A nanobody and its mutants against a death-on-curing family toxin

The target was a death-on-curing family toxin from an Actinomycetes type II toxin-antitoxin system. Its binding site was largely helical, with a hydrophobic patch beside a group of arginines.

Target sequence: MTPNVLIMINSVVLGGSAEIRDAGLLAAAATRPDAVLAGQDAYPTIEQKAAAVLHSVVRTRPFVRGNKATGWIACRMMLRCHRKRPSLSTAEAYDLIDELVTVDMSVAELVAAMKITDR

The starting binder, a 125-residue nanobody: QLQLQESGPGLVKPSETLSLTCTVSGGSISWILYEWGWIRQPPGKGLEWIGHIIIVGGSNYNPSLENRVTISVDTSKNQFSLKLSSVTAADTAVYYCARDDILNDSDDDLDYEYRGQGTLVTVSS

The structures and binding outcomes described here all came from computation, and none was measured. Numbering runs sequentially along each chain, without an antibody scheme.

At the start, the binder's first two recognition loops, CDR1 and CDR2, covered target Val5, Met8, Ile9, Val12, Met77 and Cys81. The third, CDR3, ran past target Arg76, Arg80, Arg83, Arg85 and Arg119. Each nanobody mutant was built on, and compared with, the best design so far, called the baseline.

I102W changed a CDR3 isoleucine that rested on target Met77 and Arg80 and made a backbone hydrogen bond to the latter. Predicted binding worsened sharply. No reliable pose emerged, so there were no new contacts to inspect, but the large indole ring probably did not fit against the helix.

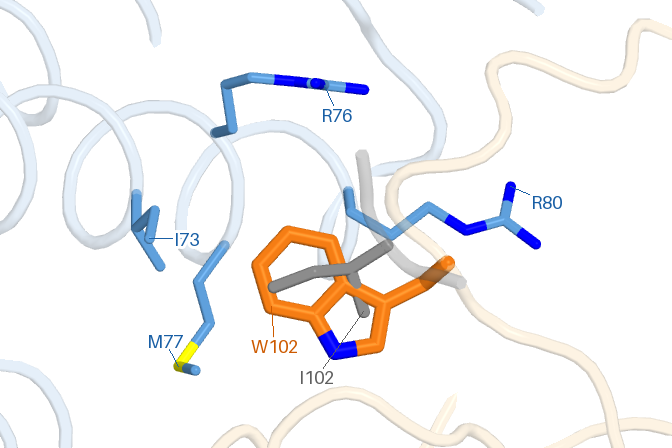
I102W is shown with the old side chain gray, the new one orange, and target Ile73, Arg76, Met77 and Arg80 blue. In every panel, a dashed line is a polar contact in that particular model; the text counts only contacts that most of the models share.

D109L replaced a CDR3 aspartate that lay against target Arg83 and Arg119 and formed salt bridges with both. Computed binding came out about equal to the baseline, which was kept. Leucine still touched both arginines, though the bridges disappeared, as did binder Asp105's backbone bond to target Arg85. Exposed salt bridges often contribute little because water competes for the charges, which may have applied here.

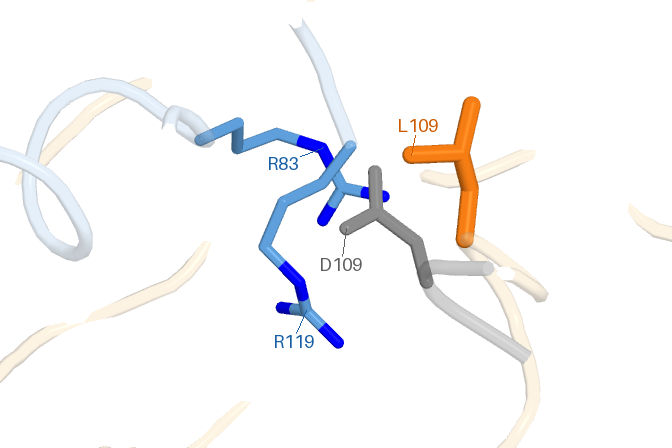
D109L is shown beside target Arg83 and Arg119.

E35D+S106D shortened a CDR1 glutamate that paired with target Arg80 and replaced a CDR3 serine that only grazed target Arg85 and Arg119. Recognition was predicted to continue unaltered, and neither mutation was retained. Asp35 preserved the salt bridge, and Asp106 gained a bridge and a backbone hydrogen bond to target Arg119. Binder Asn104 lost its backbone bond to target Arg80, so gains and losses may have cancelled.

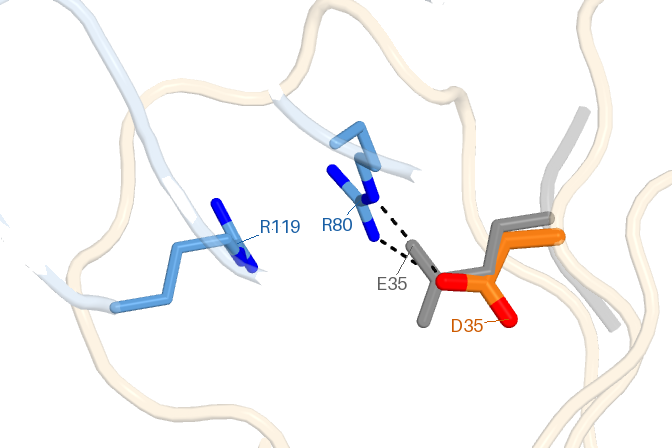
E35D is shown with target Arg80 and Arg119.

L33E+D107Y altered a CDR1 leucine that touched target Val12 and a CDR3 aspartate on the fringe of target Arg85, Asp118 and Arg119. Modelled binding became far worse, and the binder could not be placed with confidence. A charge beside the hydrophobic patch was a plausible cause, but the tyrosine's effect could not be separated from it.

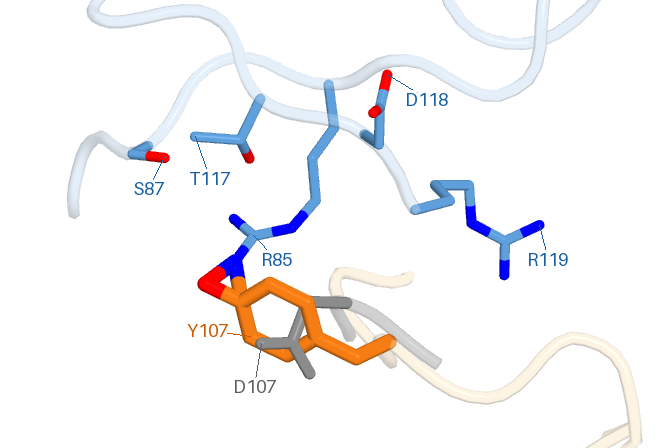
D107Y is shown among target Arg85, Ser87, Thr117, Asp118 and Arg119.

D107K+D108S removed two CDR3 aspartates, the first just reaching target Arg85, Asp118 and Arg119, the second only Arg119. Predicted binding came out stronger, and this mutant became the baseline. Both new residues remained peripheral, while binder Asp105 lost its salt bridge to target Arg76 and its backbone bond to Arg85. The contacts did not explain the gain. Less repulsion within a very acidic loop was one possibility, though neither mutation could be credited alone.

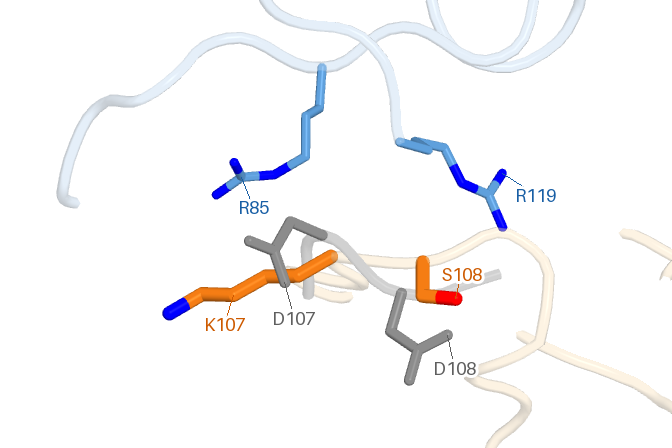
D107K+D108S is shown near target Arg85 and Arg119.

W31I exchanged a CDR1 tryptophan that leaned on target Val12. Recognition was expected to stay about the same, so the baseline stood. Ile31 found no lasting contact, and binder His52 and Asp109 lost their packing against target Cys81 and Arg83, respectively. The tryptophan's contact apparently contributed little.

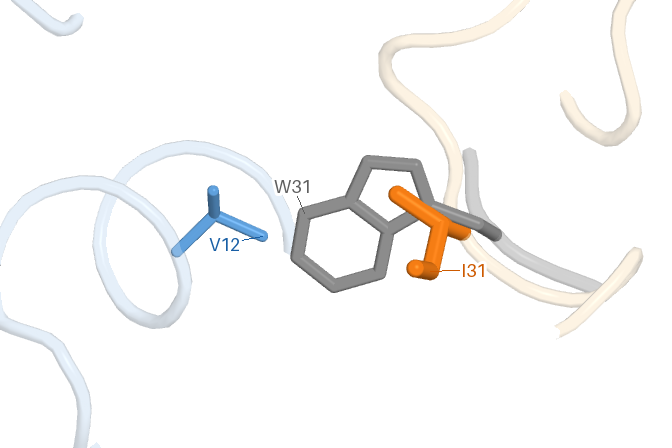
W31I is shown next to target Val12.

E35R reversed the charge of the CDR1 glutamate, which in this baseline bridged target Arg80 and Arg119. Predicted binding fell steeply. The model gave no trustworthy pose, probably because a long, positive side chain now faced two positive arginines.

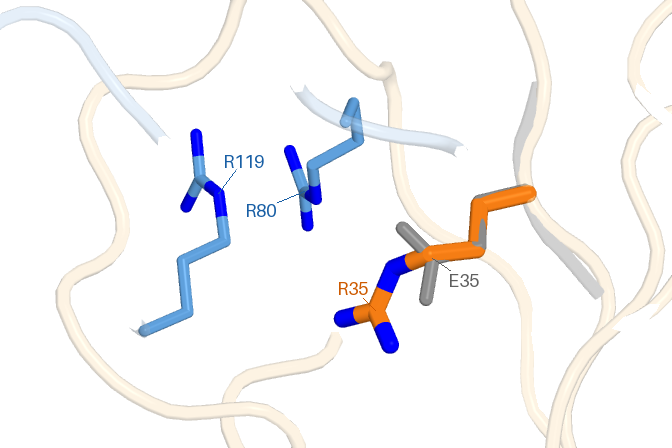
E35R is shown with target Arg80 and Arg119.

I102V trimmed one carbon from the CDR3 isoleucine lying on target Met77 and Arg80. Computed binding came out weaker than for the baseline. Valine kept the packing and backbone bond at Arg80 but no longer reached Met77, and binder His52 and Asp109 lost packing against target Cys81 and Arg83. The shorter side chain seemed to fill the space less well in this background.

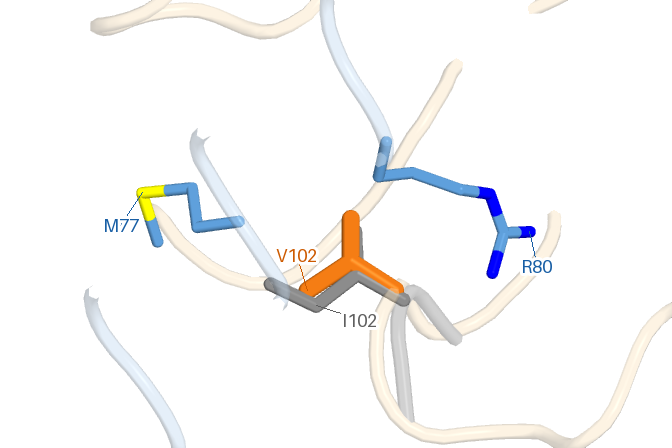
I102V is shown against target Met77 and Arg80.

G57L added a side chain to a CDR2 glycine that scarcely met target Cys81. Recognition was predicted to improve, and the mutation joined the baseline. Leu57 settled against target Met77 and Cys81, probably burying hydrophobic surface that glycine had left open. Elsewhere, binder Leu33 reached target Met77 as binder Val56 left it. Binder Ser106 gained a hydrogen bond to target Arg119, while binder Asn104 lost its backbone bond to target Arg76.

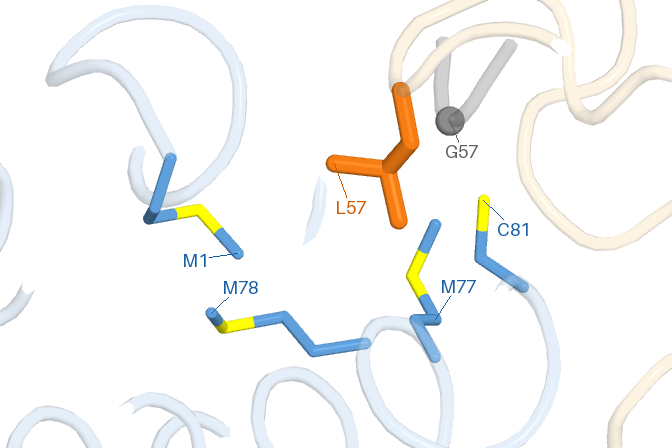
G57L is shown with target Met1, Met77, Met78 and Cys81.

I102L put an isomer in place of the CDR3 isoleucine that contacted target Met77 and Arg80. Modelled binding worsened. Leucine kept the same packing partners and backbone bond, and binder Asn104 even regained its bond to target Arg76, so the contacts offered no explanation. Isoleucine branches closer to the backbone than leucine does, which may have suited the loop's shape.

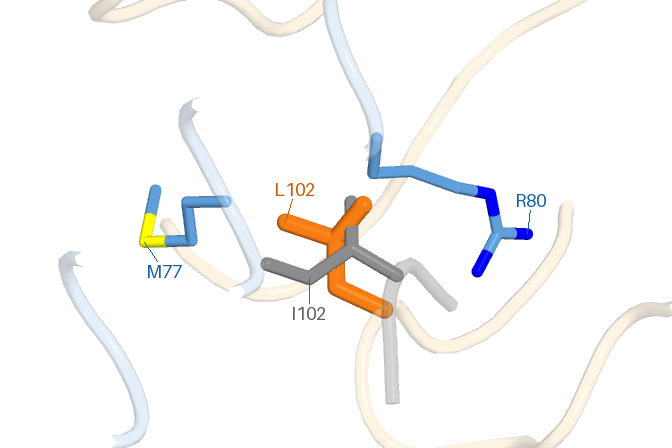
I102L is shown beside target Met77 and Arg80.

L57V+S106Q shortened the CDR2 leucine on target Met77 and Cys81 and replaced the CDR3 serine that hydrogen-bonded to target Arg119. Predicted binding came out weaker than for the baseline. Val57 retained both partners, whereas Gln106 lost the hydrogen bond and merely brushed target Arg85. Gains elsewhere, including binder Val56 on target Met77 and binder Leu103 and Asp105 at target Arg76, did not compensate. Reduced hydrophobic burial, the missing bond or both could have been responsible.

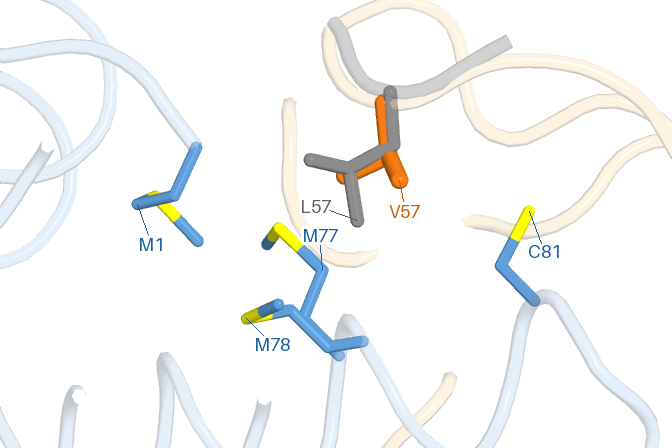
L57V is shown with target Met1, Met77, Met78 and Cys81.

D101A removed the carboxylate of a CDR3 aspartate that by then hardly touched target Arg80. Recognition was expected to remain much as before, and the mutation was not carried forward. Ala101 made a backbone hydrogen bond to Arg80, which suggested that the acidic side chain was dispensable. Nearby CDR3 residues gained contacts with target Arg76 and Arg119, while binder Trp31 left target Val12.

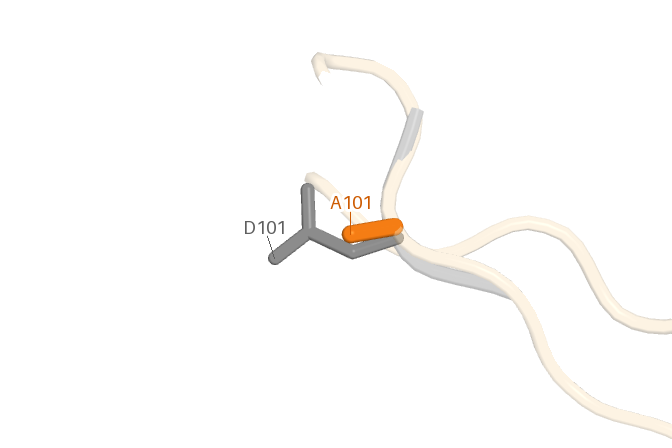
D101A is shown with no target residue close enough to be drawn.

E35V put a small hydrophobic residue in place of the CDR1 glutamate that bridged target Arg80 and Arg119. Predicted binding improved, making this mutant the baseline. Val35 only skimmed Arg80, but binder Ile54, Asp100 and Leu103 gained packing against target Met77, Arg80 and Arg76, respectively. Binder Ile102 and Asn104 lost backbone bonds to target Arg80, and binder Leu33 left target Met77. An acid at position 35 may have paid as much to shed water as its bridges returned, while valine let its neighbors settle closer. That reading also fitted the tolerated aspartate and the strongly disfavored arginine.

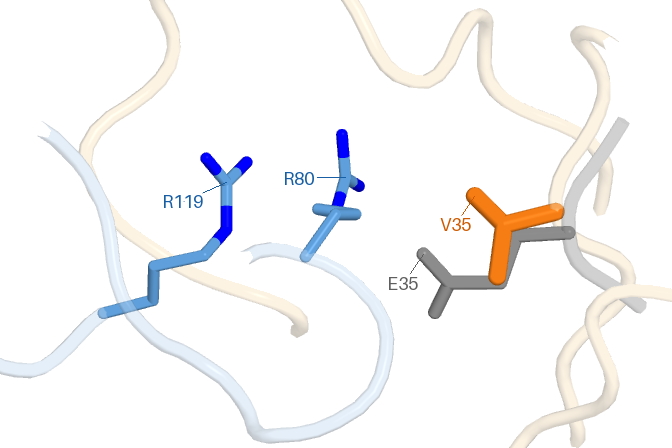
E35V is shown near target Arg80 and Arg119.

N104R+D105N changed two CDR3 residues with only glancing contacts, the first to target Arg76, Arg80 and Arg119 and the second to target Arg85. Computed binding came out level with the baseline, which stayed in place. Arg104 made a backbone hydrogen bond to target Arg76, Asn105 remained marginal, and other contacts were both gained and lost. Neither side chain appeared to carry much of the interface.

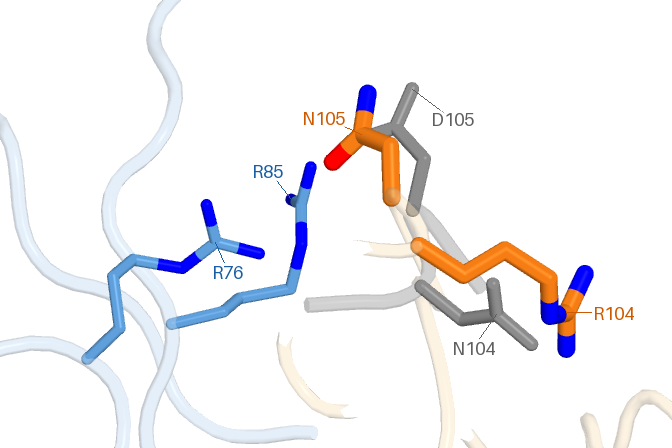
N104R+D105N is shown with target Arg76 and Arg85.

I102V was tried again, shortening the isoleucine on target Met77 and Arg80 in a baseline that now included Leu57 and Val35. Recognition was predicted to hold, and isoleucine was kept. This time valine reached both residues and made the backbone bond to Arg80. Binder Leu33 replaced Ile54 against target Met77, and binder Asn104 and Asp105 gained polar contacts. The altered surroundings may have accommodated a smaller residue, a reminder that a mutation's effect can depend on its background.

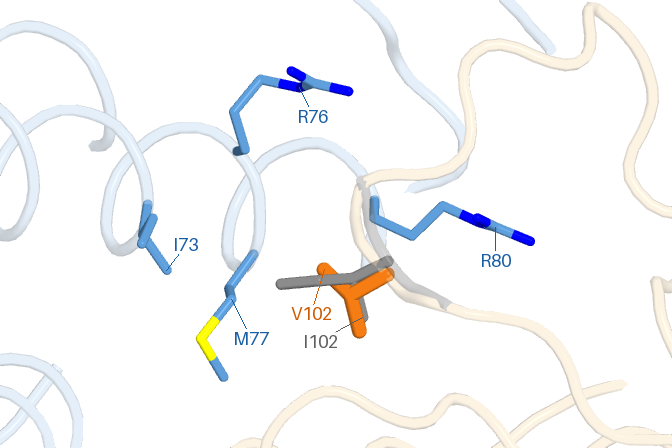
I102V is shown among target Ile73, Arg76, Met77 and Arg80.

The best design overall carried E35V+G57L+D107K+D108S. It had a confidently modelled interface and was predicted to bind far better than the start.

Its sequence: QLQLQESGPGLVKPSETLSLTCTVSGGSISWILYVWGWIRQPPGKGLEWIGHIIIVLGSNYNPSLENRVTISVDTSKNQFSLKLSSVTAADTAVYYCARDDILNDSKSDLDYEYRGQGTLVTVSS

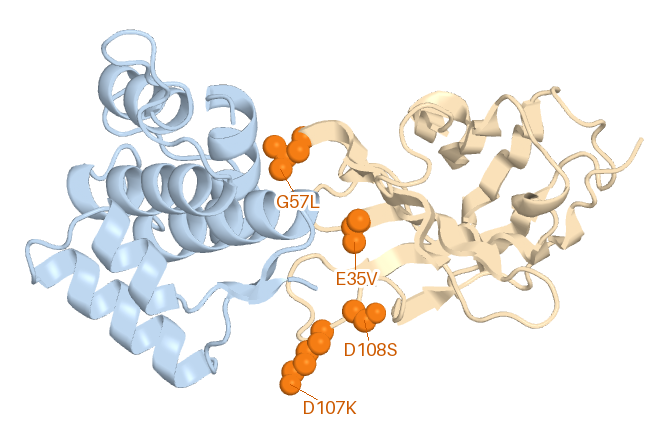
The whole final complex is shown with the target pale blue, the binder pale orange and the side chains that differ from the start as orange spheres.

Taken together, the predictions favored hydrophobic coverage of the target's helices. Binder Ile32 covered target Met8, Ile9 and Val12, and binder Val56 covered target Val5, Met8 and Met77. Binder Ile54 and Leu57 gathered around target Met77 and Cys81, with leucine preferred to glycine at position 57. Binder position 102 called for a compact side chain branched near the backbone, with isoleucine the most dependable and valine adequate in only one background.

Around that core, the favored design made hydrogen bonds from binder His52 and Asn60 to the backbone of target Cys81, and backbone bonds from binder Asp101, Leu103 and Ser106 to target Arg80, Arg76 and Arg119. Binder Asp100 and Asp109 supplied salt bridges, yet the target's arginines did not demand acids everywhere. Leucine was tolerated at binder position 109, valine was preferred at 35, and lysine with serine outperformed the aspartates at 107 and 108. The predictions argued against arginine at 35, tryptophan or leucine at 102, and the combinations L33E+D107Y and L57V+S106Q.